Side-chain swaps in a minibinder against gluconokinase

The target is gluconokinase from Thermomonosporaceae: MGGGDLPVRVIVVMGVAGCGKTTVGRLLASRLGVDYAEGDDFHTPANVRKMADGTPLTDADRRPWLKAIESWITGRLESGRPAVVACSALKRAYREMLGLGRPGVALVYLNADRTTLEARLHQRPGHFFRANMLAGQFADLEPPTRDEALWVDAGNPLPEIVAEITEGMARRYPPAG

The starting binder has 79 residues: MRTVTRRFRDRDGREREFRGDAAPASADFLSDFLNVFLDKDGYVKIDDDDGIDFLYDYAPSANMTEEARRELLAAADLL

Predicted starting complex, target first:
Amino acid sequence: MGGGDLPVRVIVVMGVAGCGKTTVGRLLASRLGVDYAEGDDFHTPANVRKMADGTPLTDADRRPWLKAIESWITGRLESGRPAVVACSALKRAYREMLGLGRPGVALVYLNADRTTLEARLHQRPGHFFRANMLAGQFADLEPPTRDEALWVDAGNPLPEIVAEITEGMARRYPPAG
Amino acid sequence: MRTVTRRFRDRDGREREFRGDAAPASADFLSDFLNVFLDKDGYVKIDDDDGIDFLYDYAPSANMTEEARRELLAAADLL
């Protein structure tokens, strides 16, 4: 399936923090031969400072962040340059702002069990701060419908996750024949 | 078994060599994964949370020797 078919396709990888979005997105982009963008790199300096201070972002804070990602996606669709972008995209309103329902944009949802992610936190330094962040992520999460997104079990081994995405995308978006 | 060899740079900037045996499919995937994290000097540096989580989840389940598993986590500065 890759990003070479008409219309050009941008793949958005969504999920809660710690579910594997960045690693899956980078591996997927590498295997497809397309560009990768990290959604968190689109935050304003003000948002970066808030997050560094441990201050929660408001929906108003997120608006310029989501708009920047949306503009980047639109640029990729218009230029014909395929890409993968990782973005948590936890609420339906955020996904609407990103324009994820339009042609040429595919959404992958890395569905993660909270217990699995909490176990990962105990393995690493700084687990207390990450645990607080995770609770907020699950509180915000409004899962996409199965029609809206390809659902992938984030608890599977990483090679299986990447294979499931590539195979699932090929089935949902077959090459022009 | 196939041997995977990579140079790692830890958080302190120390260079470490990882050398470990894994079954062919695991070795191929591990190589693809580590190549995503190569810096401009050819060293593997896994300092993002998702990459670290992969190592914790993958290393126990990968078809590799116990020593290779331990060395992989140590090379990534995760022991």

The target site combines a nonpolar patch (Leu27, Leu158 and Pro159), a stretch from Gly20 to Thr23 that offers hydrogen bonds, and the positively charged Arg26, Arg31, Arg120, Arg124 and Arg130. The binder meets it with a largely hydrophobic face of helix 1 and an aspartate-rich helix 2. No experiments stand behind these structures and outcomes; all are computed predictions. Each design is made from the template, meaning the best design so far, and compared with it.

1. What happens when the binder takes Val36 to Phe in helix 1 and Tyr58 to Leu in helix 2? The design ranks worse. In the template, Val36 rests against target Arg26 and Leu27, and Tyr58 against target Pro159. The variant has no reliable pose, so its contacts are unknown. Phenylalanine may crowd its neighbors, or leucine may fall short of the proline.

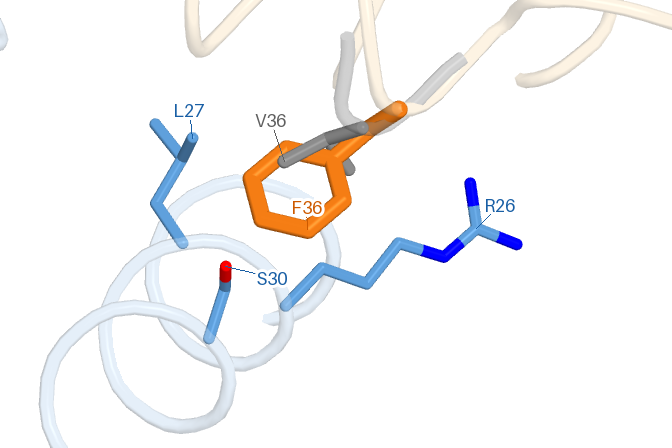
Binder Val36 to Phe, with the old side chain gray, the new one orange, and target Arg26, Leu27 and Ser30 blue. The close-ups each come from a single predicted structure, whose polar contacts are dashed; some don't hold up in repeat predictions, and the text doesn't count them.

2. How does the binder fare with Phe33 to Met in helix 1 and Asp57 to Gln in helix 2? It is inferior by the score. Phe33 lies against target Thr23 and Leu158, while Asp57 forms a salt bridge with target Arg120. The new side chains cannot be placed with confidence. Losing the charge is a plausible cost, but the two swaps cannot be separated.

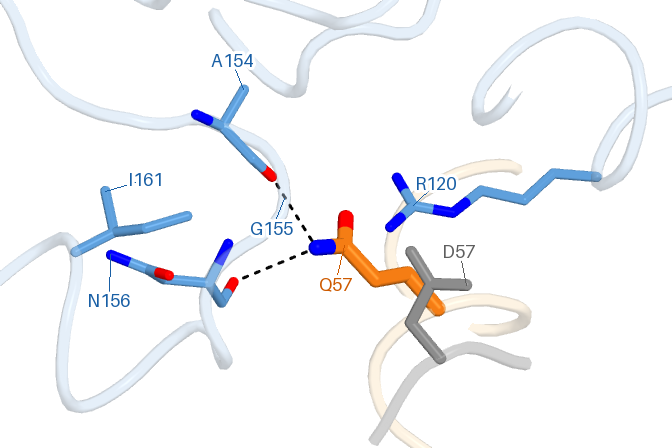
Binder Asp57 to Gln, with target Arg120, Asn156 and Ile161.

3. What does Phe37 to His do in the binder's first helix? It ranks about the same, and the template is kept. Phe37 leans on target Arg26, whereas histidine only grazes Arg26 and Thr23. Binder Phe33 and Tyr58 also lose touch with target Leu158 and Pro159, respectively. These thinner contacts do not explain the unchanged rank.

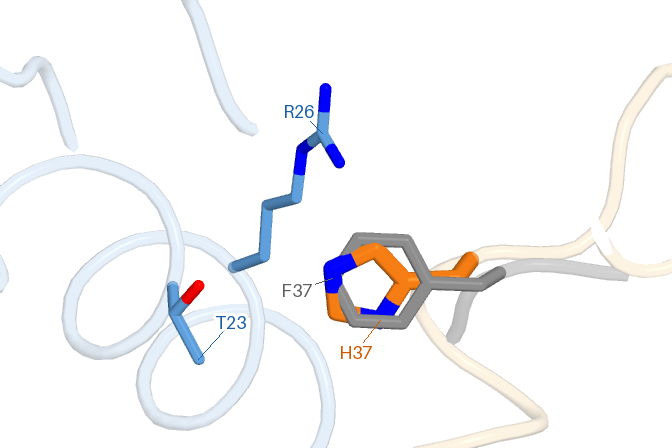
Binder Phe37 to His, with target Thr23 and Arg26.

4. What follows from swapping binder Val36 to Ser? The swap is predicted to destabilize the complex. Valine's branched hydrocarbon meets target Leu27 and Arg26, whose long side chain also offers nonpolar surface. No dependable pose emerges for serine, which is probably too small and polar to fill that role.

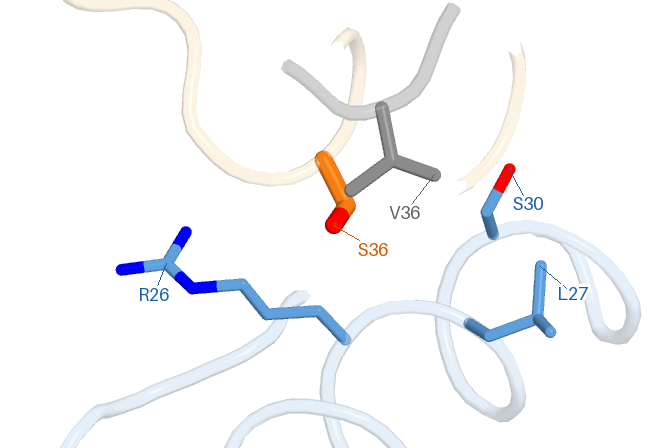
Binder Val36 to Ser, with target Arg26, Leu27 and Ser30.

5. What if the binder combines Val36 to Arg with Asp50 to Glu, early in helix 2? It ranks far worse. Asp50 nestles against target Gly20 and Thr22 and hydrogen-bonds to Thr22 and Thr23, an arrangement that a longer acid could upset. Arginine at 36 would bring positive charge beside target Arg26. With no trustworthy pose, either swap or both could be responsible.

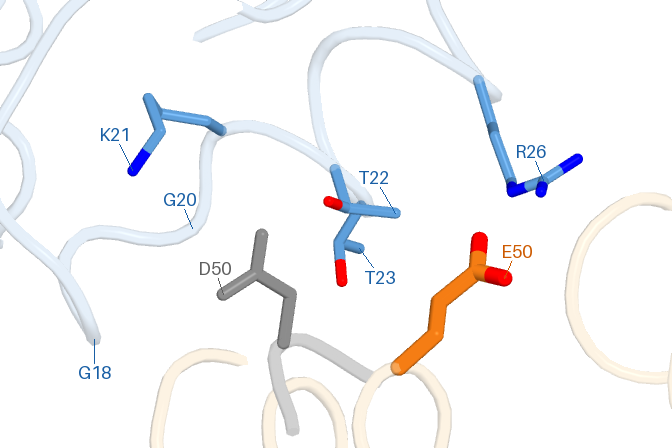
Binder Asp50 to Glu, with target Gly20, Lys21, Thr22 and Thr23.

6. How do Asp32 to Arg in helix 1 and Tyr56 to Gln in helix 2 affect the binder? It is expected to be a weaker binder. The template pairs Asp32 with target Arg31 and lays Tyr56 against target Arg124. The variant's placement is uncertain, but one swap could turn attraction into repulsion, and the other removes an aromatic surface.

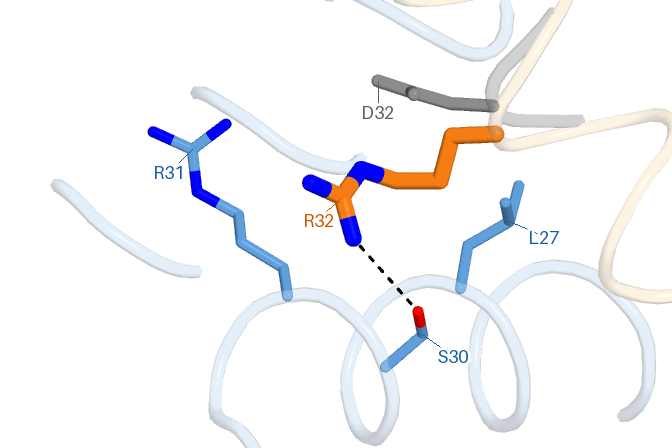
Binder Asp32 to Arg, with target Leu27, Ser30 and Arg31.

7. What comes of Asp53 to Leu and Asp57 to Lys in the binder's second helix? The design is far inferior by the score. In the template, these aspartates form salt bridges with target Arg124 and Arg120, respectively. The new contacts are unresolved, but removing both acids and adding a positive charge probably leaves the helix poorly matched to the arginines.

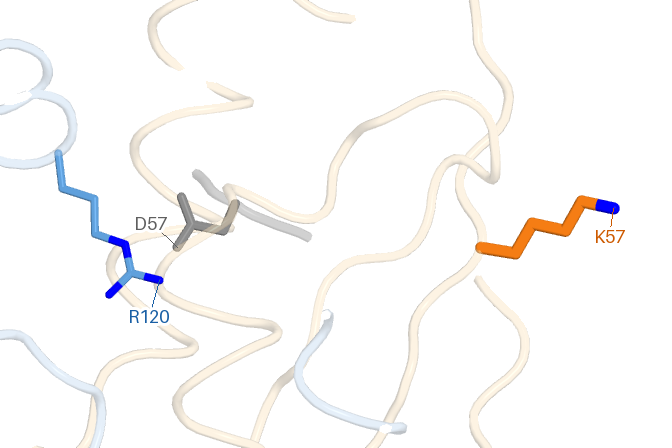
Binder Asp57 to Lys, laid onto the earlier design's pose, with target Arg120.

8. Where does swapping Gly51 to Tyr, in helix 2, leave the binder? It ranks worse. Gly51 lies close enough to target Thr23 to make a hydrogen bond through its own backbone. A large ring may obstruct that approach, though there is no reliable pose to show it.

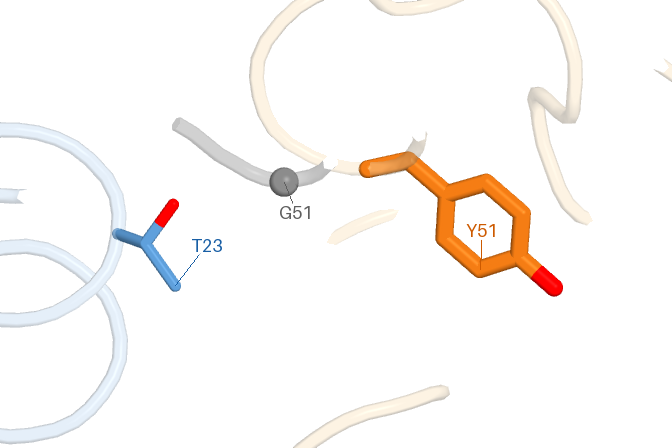
Binder Gly51 to Tyr, with target Thr23.

9. What is the effect of swapping binder Asp32 to Glu? The design ranks better and becomes the template. Glutamate keeps the salt bridge to target Arg31 and adds packing against Arg31 and Leu27, which suggests that its extra methylene gives useful reach. Elsewhere, binder Asp53 gains a salt bridge to target Arg130. Binder Phe29 lets go of target Leu27 and Arg31, and binder Tyr58 of target Pro159.

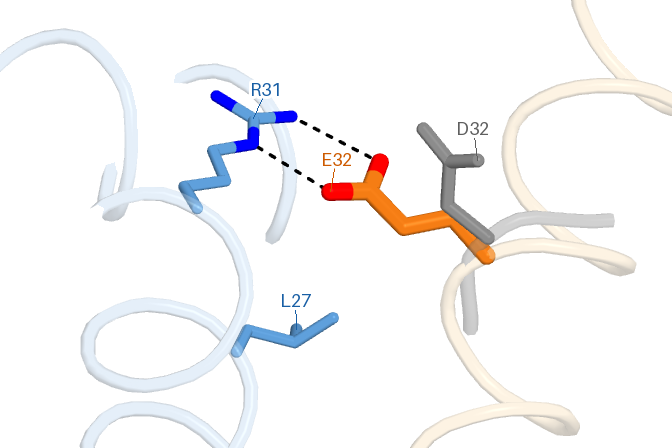
Binder Asp32 to Glu, with target Leu27 and Arg31.

10. How does the binder respond to swapping Val36 to Asp? It is expected to be a much weaker binder. In this template, Val36 touches target Arg26 and Leu27, and its backbone hydrogen-bonds to Arg26. Aspartate yields no convincing pose. The cost of burying a charge against leucine probably outweighs any attraction to the arginine.

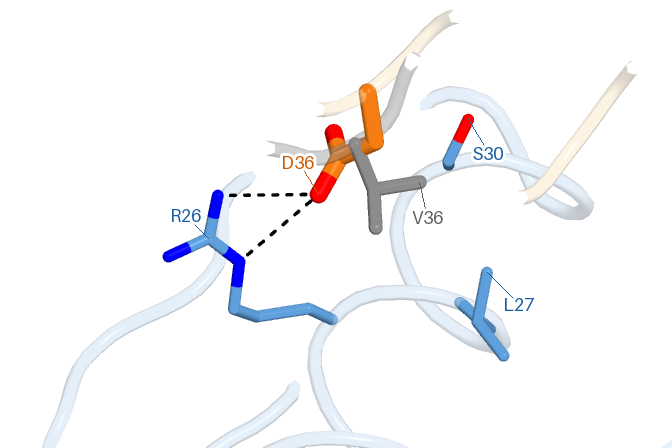
Binder Val36 to Asp, with target Arg26, Leu27 and Ser30.

11. What about Phe33 to His with Phe37 to Tyr, both in the binder's first helix? The pair is predicted to destabilize the complex greatly. Phe33 covers target Thr23 and Leu158, and Phe37 meets target Arg26. Both new rings carry polar groups that may be costly to bury, but their positions are uncertain and neither swap is isolated.

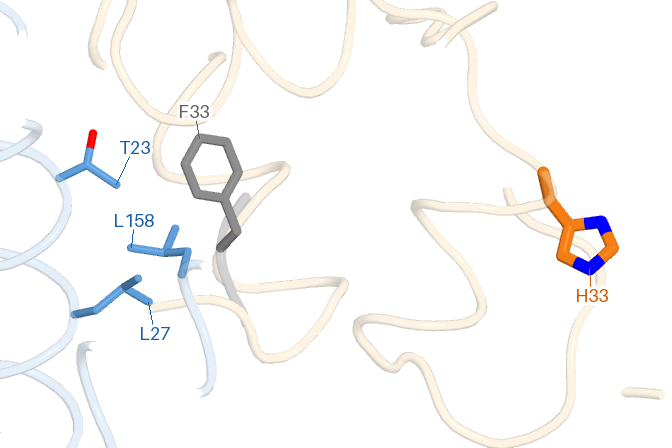
Binder Phe33 to His, laid onto the earlier design's pose, with target Thr23, Leu27 and Leu158.

12. What does swapping binder Glu32 to Ile bring? The design ranks far worse. Glutamate offers both packing against target Leu27 and a charge partner for target Arg31. Isoleucine, which cannot be confidently placed, could supply only packing, so the negative charge appears to matter here.

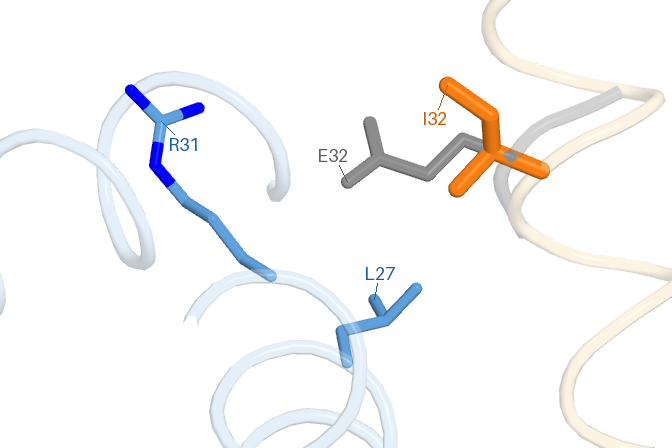
Binder Glu32 to Ile, with target Leu27 and Arg31.

13. How does binder Val36 to Arg fare on its own? It is far inferior by the score. A long, positive side chain replaces the compact one beside target Arg26 and Leu27, and no firm pose results. Repulsion and crowding are likely causes. This swap could account for the drop in design 5, leaving the effect of Asp50 to Glu unknown.

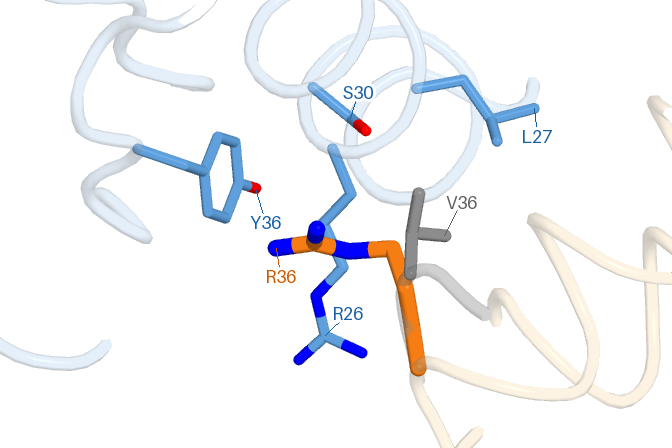
Binder Val36 to Arg, with the target's Arg26, Leu27, Ser30 and Tyr36.

14. What happens when binder Val36 to Tyr joins Asp49 to Leu in helix 2? The design ranks far worse. Asp49 forms salt bridges with target Arg124 and Arg130, which leucine cannot do, and tyrosine may be too bulky for valine's place by target Arg26 and Leu27. The variant's pose is unsettled, and either swap could contribute.

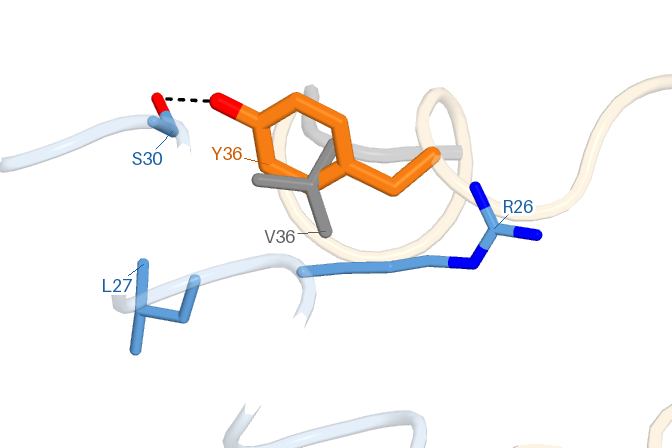
Binder Val36 to Tyr, with target Arg26, Leu27 and Ser30.

15. What results from Phe29 to Val in the binder's first helix? The design is expected to be a much weaker binder. The Phe29 ring reaches target Leu158 and Pro159. Valine is also hydrophobic but is probably too short to cover that patch, although its contacts cannot be established.

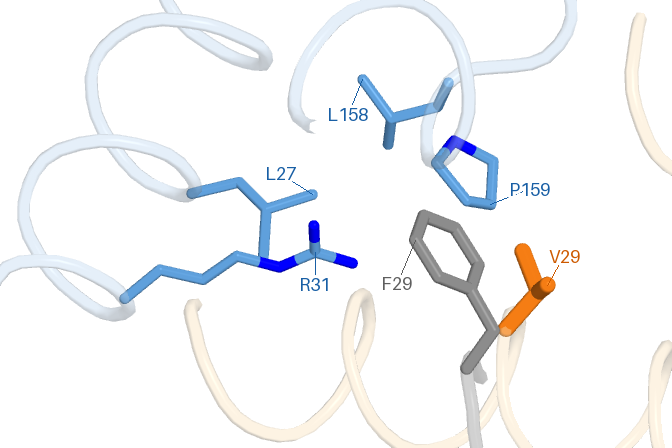
Binder Phe29 to Val, with target Leu27, Arg31, Leu158 and Pro159.

16. What comes of Phe54 to Ala and Ser61 to Gln in the binder's second helix? The design ranks far better and becomes the template. Phe54 lies against target Leu158, whereas alanine meets target Thr23. Ser61 has no steady partner, whereas glutamine reaches target Pro157. Binder Tyr58 regains target Pro159, while hydrogen bonds from binder Asp50 to the target's Lys21 backbone and from binder Gly51 to target Thr23 disappear. Less bulk may let the helix settle, and glutamine may extend the interface, but neither swap can be credited alone.

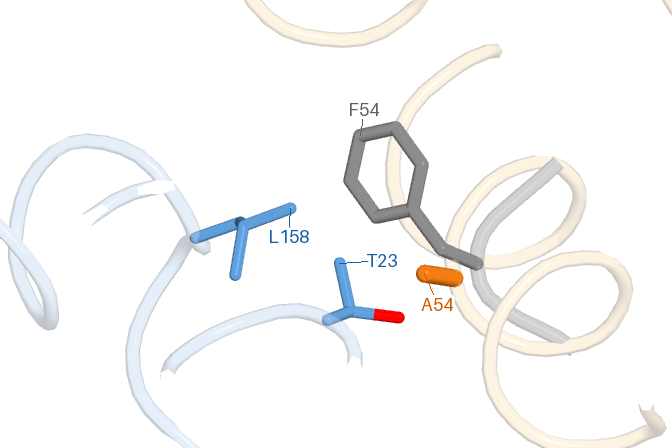
Binder Phe54 to Ala, with target Thr23 and Leu158.

17. What does swapping binder Phe33 to Leu do? It is predicted to stabilize the complex and is carried into the template. Leucine keeps the contact with target Leu158 but gives up target Thr23, which binder Phe37 now touches. A smaller, branched, fully nonpolar side chain may let its neighbors fit more comfortably.

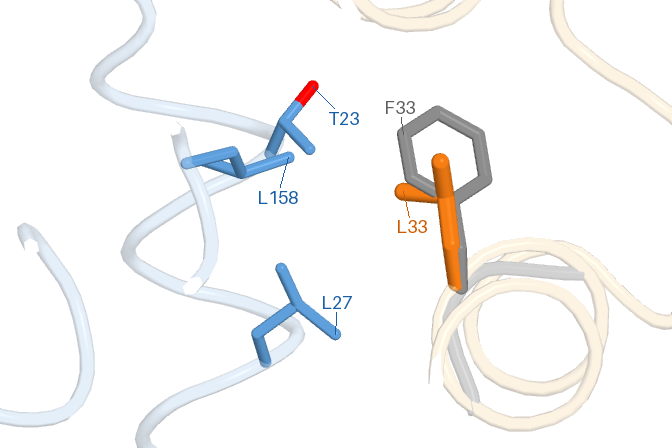
Binder Phe33 to Leu, with target Thr23, Leu27 and Leu158.

18. How does the binder fare with Leu33 to Phe in helix 1 and Ile52 to Met in helix 2? It is inferior by the score. Phenylalanine again touches target Thr23 as well as Leu158, methionine rests on target Arg124 as isoleucine does, and Asp48 in a binder loop gains a salt bridge to target Arg26. These contacts do not explain the decline. It agrees with the preference for leucine in design 17, though methionine's share is unknown.

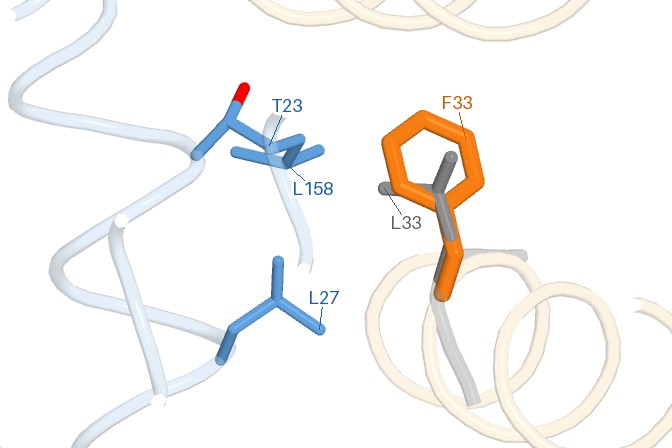
Binder Leu33 to Phe, with target Thr23, Leu27 and Leu158.

The best overall is design 17, which ranks far better than the start and has a confidently predicted interface. It carries Asp32 to Glu, Phe33 to Leu, Phe54 to Ala and Ser61 to Gln.

Its sequence is: MRTVTRRFRDRDGREREFRGDAAPASADFLSELLNVFLDKDGYVKIDDDDGIDALYDYAPQANMTEEARRELLAAADLL

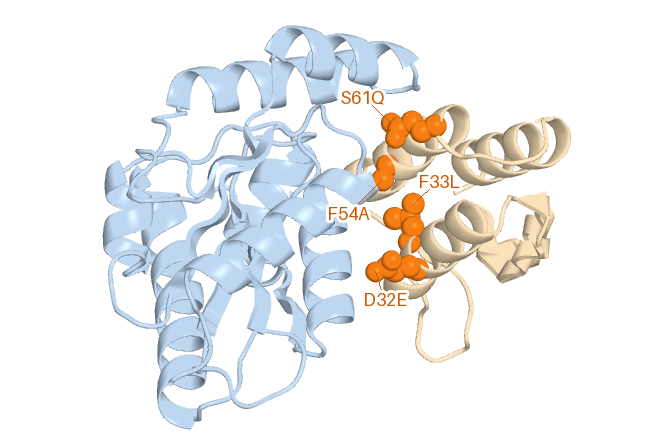
The whole final complex, with the target pale blue, the binder pale orange, and side chains that differ from the start as orange spheres.

On binder helix 1, the predictions favor nonpolar side chains sized to their places: a large ring at 29 for target Leu158 and Pro159, leucine at 33 for target Leu158, and compact valine at 36 for target Arg26 and Leu27. Position 32 does best with glutamate, which both packs and pairs with target Arg31. Position 37 accepts phenylalanine or, at least in the starting design, histidine.

On binder helix 2, the favored design keeps aspartates at 49, 53 and 57 facing target Arg120, Arg124 and Arg130, and at 50 for hydrogen bonds to the target backbone around Thr22. Binder Ile52, Tyr56 and Tyr58 add packing, and alanine at 54 is favored together with glutamine at 61. All these positions are varied only in paired swaps, so their individual importance is less certain.

The predictions argue against polar or charged residues at binder position 36, and probably bulky ones too. They also disfavor a short side chain at 29, a large one in place of Gly51, and the loss of acids that pair with the target's arginines.